Designing a minibinder against a CYTH domain-containing protein from Pseudonocardiaceae

Target sequence: MAVEIERKFLLGGEPDWSAVRPGSIRRIEFEQVYLRVTEAGEKRIRRRVCDGRVSYEYARLTTARDGVREVEEVEIDGARYDRLMDDRDDSRHVIRKTRTTFPWDDRLYEVDHITDPGSRACWLLEVQVTRPDDAVAIPRFLPVVREVTSEPAYRNAQIALG

Starting binder sequence: NDKEYLLLLIEQFLNIYESFRRRYRLYRRKVEAGDDSDEADDLFHKLEDEQFNLQKIYFLIRQQARRVRRDDDDDDDDDDDRR

Backbone model:
């Protein structure tokens, strides 16, 4: 079990990656599929591609009352991924996104570019914190529009609704 | 409380670190044997993932430790006798 407390920011577009030290950037392609649930919470599977290598994950996510999420995540194989697709929530689109991870001031930042569903395409910065009200240092080269942490419309499961 | 959360973060770090150590030993044996199979590549990718997660948690530990230290300093308000 891991506990995630995070702040989320909408970006106006693709960051100028020339501001980041060459070779320090790591990119991961995701295909993220939400599964049918009978109770509160979320279940999802993900196909991940990094440096040409494919892997698969299954996760359960439970939102705590104060905006904190508990995440249980395990690696699965491709056969299991294919079988779990039979449990896909048909009301939700597949999320496709590229996550760019980069170091800045001795910290790792993650920027997600969601391309699918196209009607909800956007760029999001996610920063993990230890309290919901922590000050967040944002690199100035990132084109931040506004914080969307408390906007349900920018949760991935809501974005998947299209 | 803040101290309990710091301990949880440290425990998360230590758990990932132990997994990293086990995986490193397996990967090292593959490298020493000249094994460049898909299995060897998979170990390397998992080591990279664990390294990034350790970096993220390390930052959170530092942030939380500073918070715990400020609380332990227990600064009362100065009796502000400035009149």
């Amino acid at each position: 079990m891991a506990v995630e407390i995070e702040r989320k920011f909408l970006l106006g577009g693709e960051p100028d990656w020339s501001a980041v030290r060459p070779g320090s950037i790591r990119r991961i392609e995701f295909e993220q599929v939400y599964l049918r649930v009978t109770e509160a919470g979320e279940k999802r599977i993900r196909r991940r591609v990094c440096d040409g290598r494919v892997s698969y994950e299954y996760a359960r996510l439970t939102t705590a009352r104060d905006g904190v999420r508990e995440v249980e995540e395990v690696e699965i194989d491709g056969a299991r991924y294919d079988r779990l697709m039979d449990d896909r929530d048909d009301s939700r689109h597949v999320i496709r996104k590229t996550r760019t991870t980069f170091p800045w001031d001795d910290r790792l930042y993650e920027v997600d570019h969601i391309t699918d569903p196209g009607s909800r395409a956007c760029w999001l910065l996610e920063v993990q914190v230890t309290r919901p009200d922590d000050a967040v240092a944002i690199p100035r080269f990132l084109p931040v529009v506004r914080e969307v942490t408390s906007e349900p419309a920018y949760r991935n499961a809501q974005i998947a609704l299209g | 409380n803040d101290k309990e959360y710091l301990l949880l973060l440290i425990e998360q770090f230590l758990n990932i670190y132990e997994s990293f150590r086990r995986r490193y030993r397996l990967y090292r044996r593959k490298v020493e044997a000249g094994d460049d199979s898909d299995e060897a590549d998979d170990l390397f990718h998992k080591l990279e993932d664990e390294q990034f997660n350790l970096q993220k948690i390390y930052f959170l530990i530092r942030q939380q430790a500073r918070r715990v230290r400020r609380d332990d300093d227990d600064d009362d308000d100065d009796d502000d006798d400035r009149r």

All structures and changes in binding described here were predicted, not measured.

The first variant was F52L/R67M. Binder F52 lay against target R26, T101 and L108, while binder R67 hydrogen-bonded to target T130 and formed a salt bridge with D134. The predicted verdict was strongly unfavorable, and no reliable complex emerged. Losing the ring, the charge or both may have been responsible.

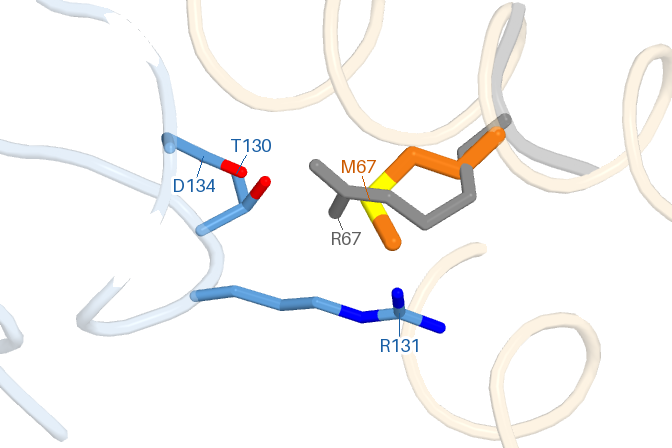
R67M near target T130, R131 and D134, with the variant laid onto the earlier pose (old side chain gray, new orange, target blue). Only one of the repeated predictions is pictured each time, with dashes for its possible hydrogen bonds; the text goes by what most predictions agree on, which may be fewer bonds.

In D49W/Q55L, binder D49 had formed salt bridges with target R26 and R48, and Q55 had grazed target L108. The variant came out ahead in the prediction and became the working design. W49 rested against target I28 and R48, L55 made no lasting contact, and binder Q63 gained a hydrogen bond to target R107. Neither substitution could be credited alone.

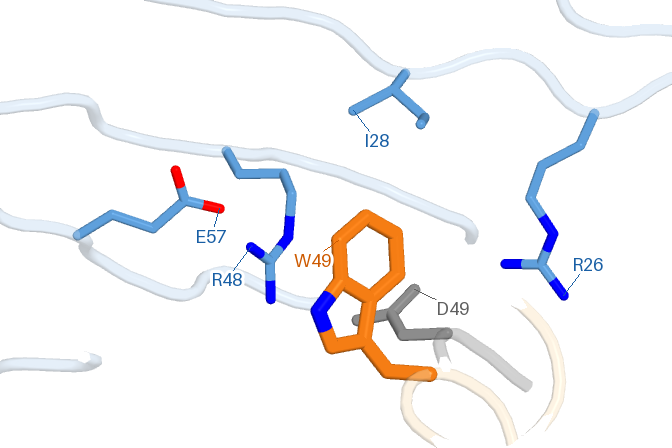
D49W with target R26, I28, R48 and E57.

L60R/R67E replaced the leucine touching target Q128, V129 and T130 and the arginine paired with target D134. It was predicted to be a far weaker binder, with no dependable placement. Arginine may have crowded the leucine's site, and glutamate could have repelled D134.

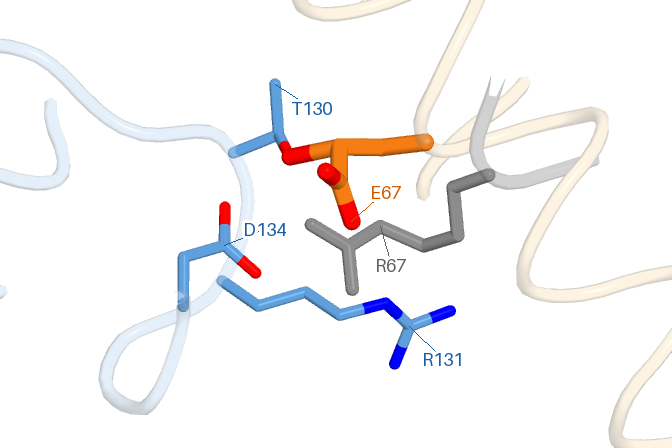
R67E with target T130, R131 and D134.

D2E/L9E/H45L/F52L altered binder contacts with target R131 (a salt bridge), T130 (a slight touch), R53 (a hydrogen bond) and the R26/T101/L108 patch, respectively. The target was expected to be held much more weakly, and the binding arrangement was uncertain. The recurrence of F52L suggested, without proving, that this patch needed a ring.

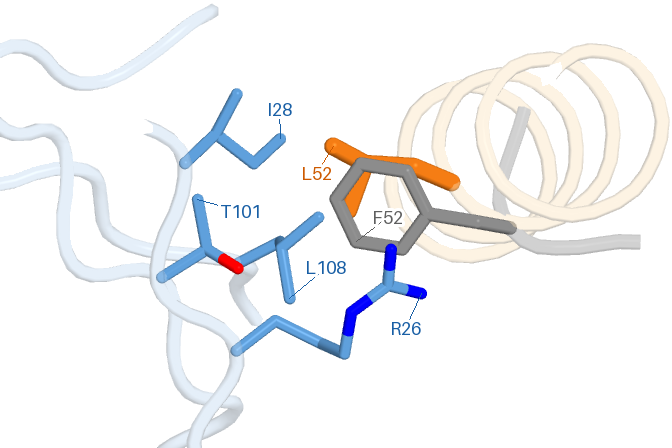
F52L with target R26, I28, T101 and L108.

In F52W/K56R/Q63H/R83F, binder F52 had covered that patch, K56 had paired with target E110, Q63 had bonded to target R107, and R83 had been free. The computed verdict was favorable, making this the working design. W52 kept the same partners, R56 hydrogen-bonded to target Q128, and H63 bonded to target D106, including its backbone, while touching R107. F83 stayed free, so the larger ring and new hydrogen bonds were the likelier contributors.

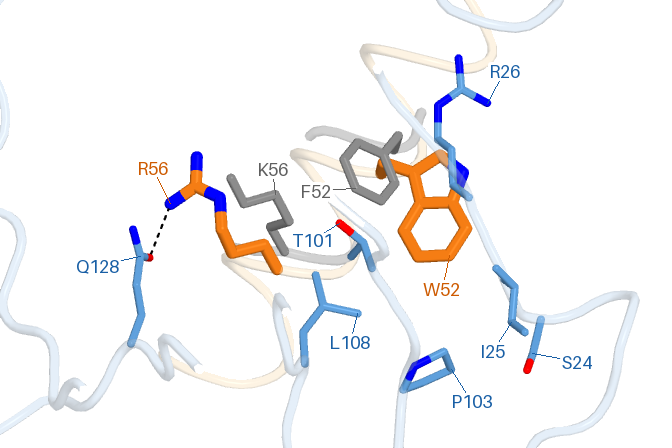
F52W/K56R with target residues including R26, T101, L108 and Q128.

L9F/Q12H changed binder residues that brushed target T130 and target M1, A2 and V3, respectively. It fell behind the working design in the prediction. F9 settled against T130 and H12 only grazed A2, while binder Y5 lost T130 and H63 lost a bond to target D106. The added ring may have displaced an existing contact.

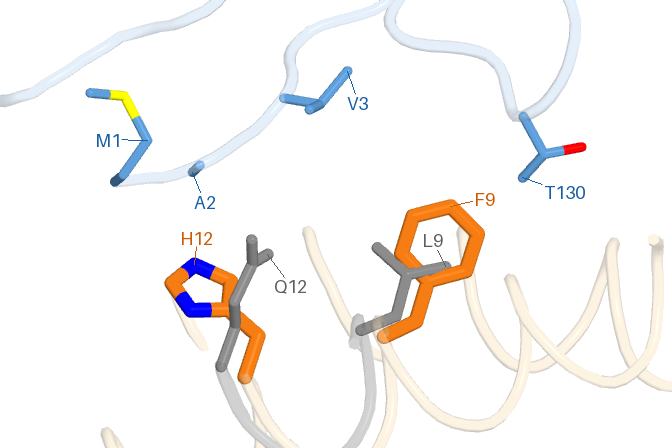
L9F/Q12H with target M1, A2, V3 and T130.

In Y5A/D38N/W49I/R56E, binder Y5 had touched target T130, W49 target I28 and R48, and R56 target L108 and Q128; D38 had no stable partner. The variant was modelled as a much weaker binder and could not be placed reliably. Glutamate near target E110 was a plausible cause, as were the lost rings.

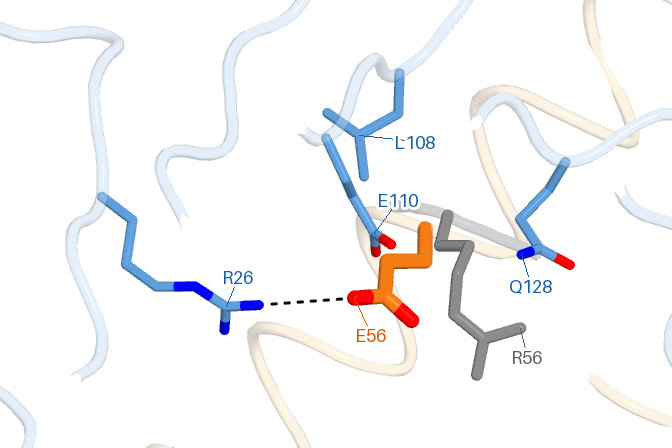
R56E with target R26, L108, E110 and Q128.

W49D/D72I removed the tryptophan lying against target I28 and R48 and changed a binder aspartate without target contacts. The target was predicted to be held far more tightly, and this became the working design. D49 regained its salt bridges with target R26 and R48, while I72 made no contact. Binder D42 now paired with target R53, W52 reached target I25, and L55 met target L108. Two arginines probably suited an acid better than a ring, so the earlier gain with W49 may have owed more to Q55L.

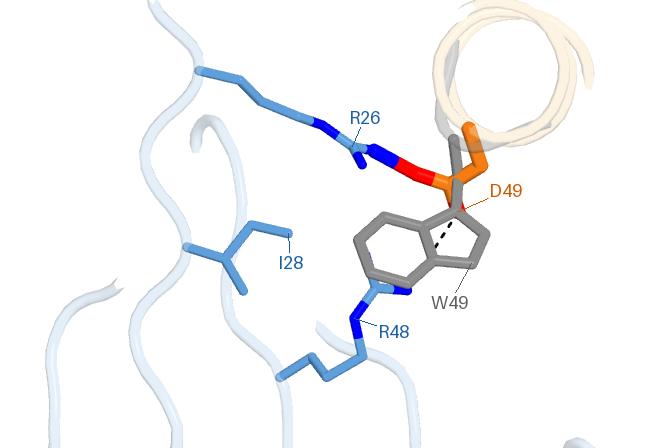
W49D with target R26, I28 and R48.

In Y5F/K46L/F59L/R67Q, binder Y5 had touched target T130, K46 had skimmed target E75, F59 had covered target P103 and D106 through L108, and R67 had bonded to target T130 and D134. The predicted verdict was strongly unfavorable. F5 kept T130, but L46 touched nothing, L59 lost P103, and Q67 only lay against target R131. Reduced coverage and lost polar bonds probably both mattered.

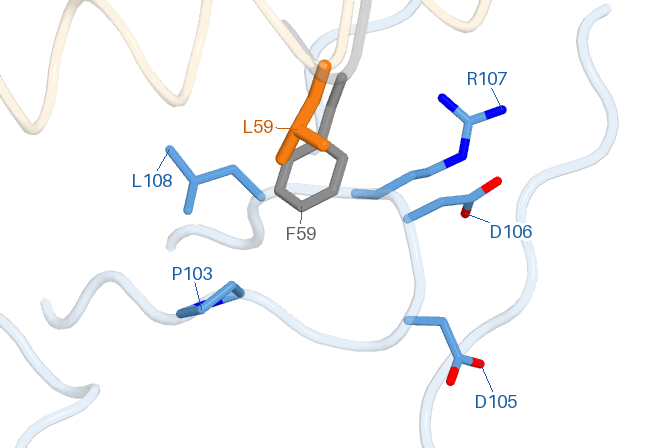
F59L with target P103, D105, D106, R107 and L108.

Y5H/D42E/L55E/R67Y changed binder contacts with target T130, R53, L108 and the T130/R131/D134 loop region, respectively. It came out far behind in the prediction. H5 kept T130, but E42 lost its salt bridge and approached the like-charged target E75, and E55 left L108. Y67 hydrogen-bonded to D134, probably a poor substitute for a charge pair.

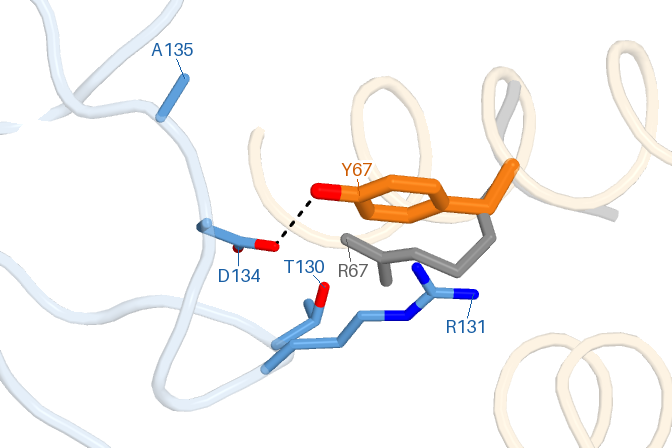
R67Y with target T130, R131, D134 and A135.

R70A/D74N involved two binder residues without lasting target contacts. It was predicted to bind about as well as the working design, which was retained. Neither new residue reached the target, and losing the salt bridge from binder D2 to target R131 had little apparent cost.

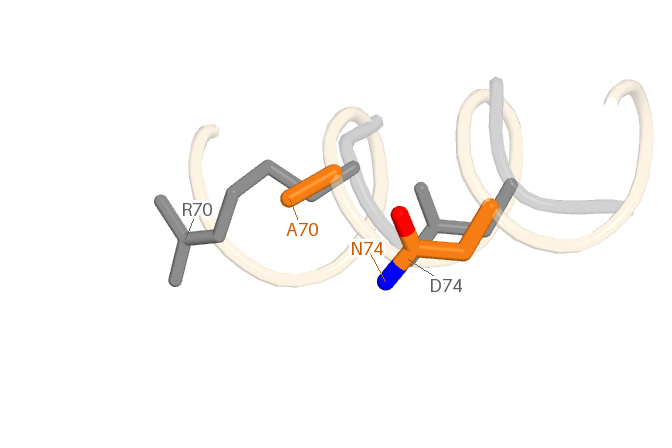
R70A/D74N, with no target residue close enough to draw.

In K46R/R56F/F59W/L60A, binder K46 had grazed target E75, R56 had paired with target E110, F59 had covered target P103 and D106 through L108, and L60 had touched target Q128 through T130. A much weaker hold was predicted, with no trustworthy complex. The lost charge, larger ring and shortened side chain could each have disrupted the fit.

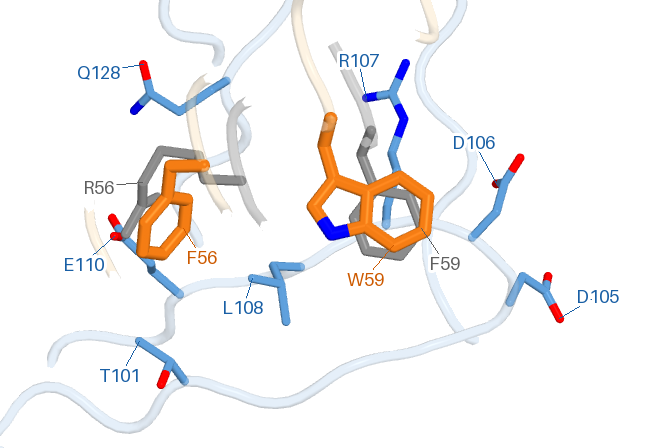
R56F/F59W with target residues including R107, L108, E110 and Q128.

In Y5F/Y17L, binder Y5 had rested on target T130, and Y17 had no regular partner. The computed verdict was neutral, leaving the working design unchanged. F5 kept T130 and L17 made no contact, suggesting that the Y5 hydroxyl was dispensable. Binder D42 lost its salt bridge and L55 its contact without an evident penalty.

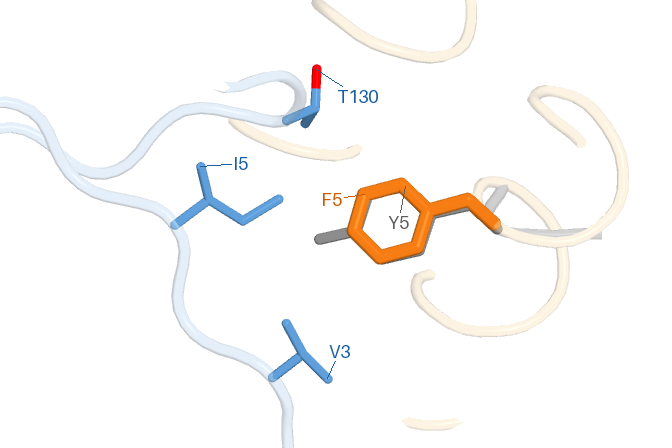
Y5F with target V3, I5 and T130.

Y5F/D76V changed the same ring at target T130 and a binder aspartate clear of the interface. It came out level in the prediction and was not kept. F5 again touched T130 and V76 remained free, making Y5F an unlikely cause of the earlier loss with Y5F/K46L/F59L/R67Q.

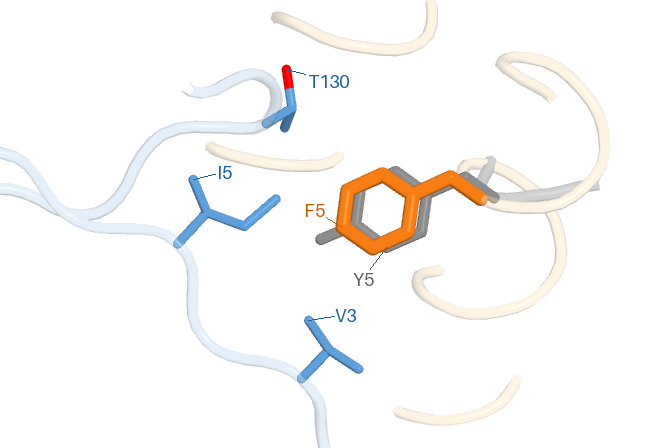
Y5F with target V3, I5 and T130.

In K46R/E48T/D49E/L60H, binder K46 had brushed target E75, E48 had sat near the like-charged target D51, D49 had paired with target R26 and R48, and L60 had contacted target Q128 through T130. The variant was a far weaker predicted binder, with no credible placement. Histidine may have fitted the leucine's site poorly, or the longer acid may have misaligned its salt bridges.

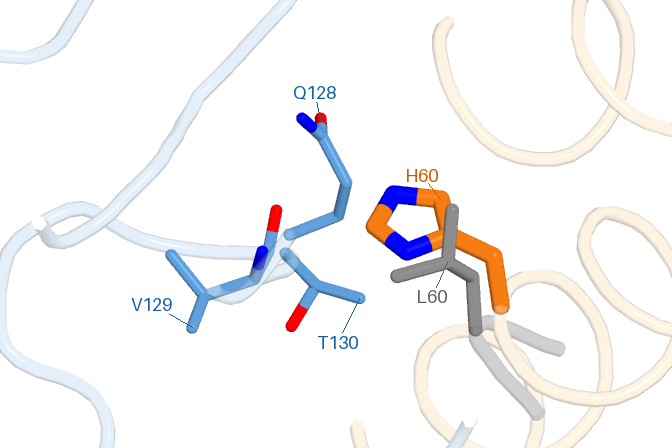
L60H with target Q128, V129 and T130.

In D38E/D74N, binder D38 had just reached target R53, and D74 had no partner. The target was expected to be held about equally tightly, and the working design stood. Neither new residue made a stable contact. Binder L55 lost target L108 and R56 its salt bridge with target E110, so neither contact appeared essential.

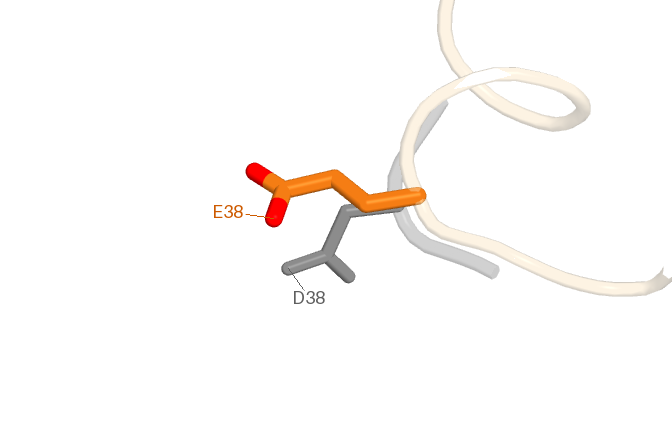
D38E, with no target residue near enough to show.

D38E/R82L changed the same marginal contact with target R53 and a free arginine in the binder's tail. The predicted verdict was neutral, and it was not adopted. Neither E38 nor L82 engaged the target, which probably explained the indifference.

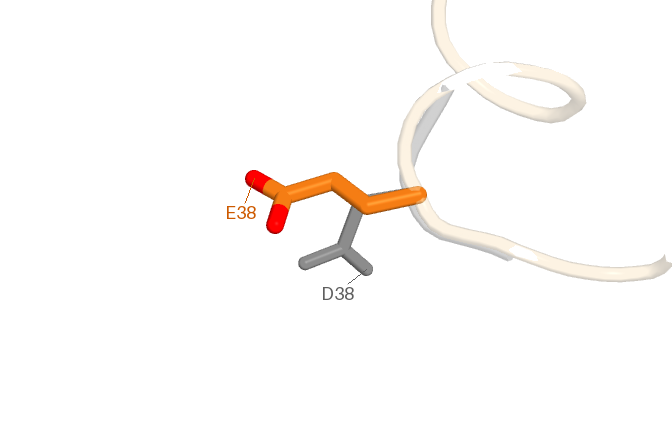
D38E, with no target residue within drawing range.

F59T/R67F replaced the ring spanning target P103 and D106 through L108 and the arginine bonded to target T130 and D134. It finished behind the working design in the prediction. T59 kept only D106 and R107, F67 lay against target R131 and D134 without polar bonds, and binder R56 lost target Q128. Contact alone seemingly could not replace ring coverage and charge pairing.

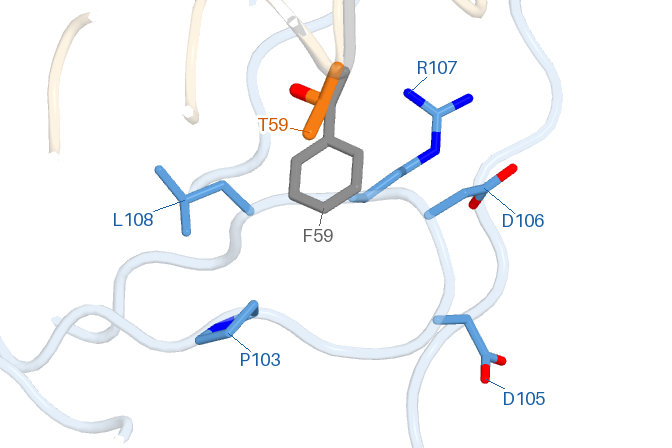
F59T with target P103, D105, D106, R107 and L108.

The best design overall was the one produced by W49D/D72I. It differed from the start by F52W/Q55L/K56R/Q63H/D72I/R83F and was predicted to bind far better, with a confidently modelled interface.

Final binder sequence: NDKEYLLLLIEQFLNIYESFRRRYRLYRRKVEAGDDSDEADDLFHKLEDEQWNLLRIYFLIRHQARRVRRDIDDDDDDDDDRF

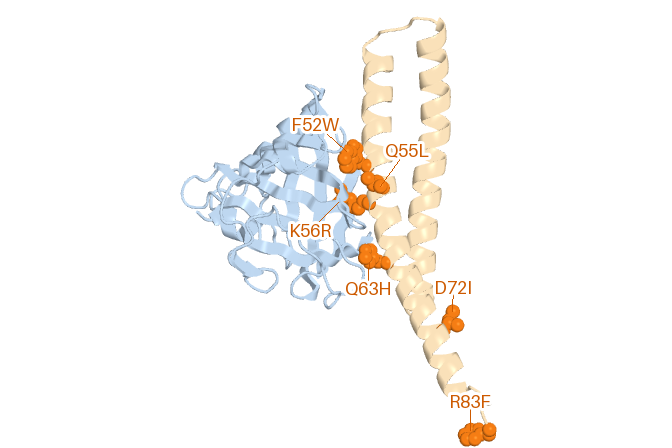
The final complex, with the target pale blue, the binder pale orange and side chains differing from the start as orange spheres.

The predictions favored a binder whose second helix combined a nonpolar center with matched charges, although substitutions always came in groups and individual roles remained inferences. The center called for a large aromatic at binder position 52 against target I25, R26, T101, P103 and L108, phenylalanine at 59 over target P103 and D106 through L108, and leucine at 60 against target Q128 through T130. Around it, the favored residues were aspartate at 49 for target R26 and R48, arginine at 56 near target Q128 and E110, histidine at 63 for target D106, and arginine at 67 for target T130 and D134. Binder position 5 accepted tyrosine or phenylalanine, and the tail mostly appeared indifferent.

The predictions argued against shrinking the binder's rings at 52 and 59, replacing L60, removing the positive charge at 56 or 67, and placing acids near the target's own acids.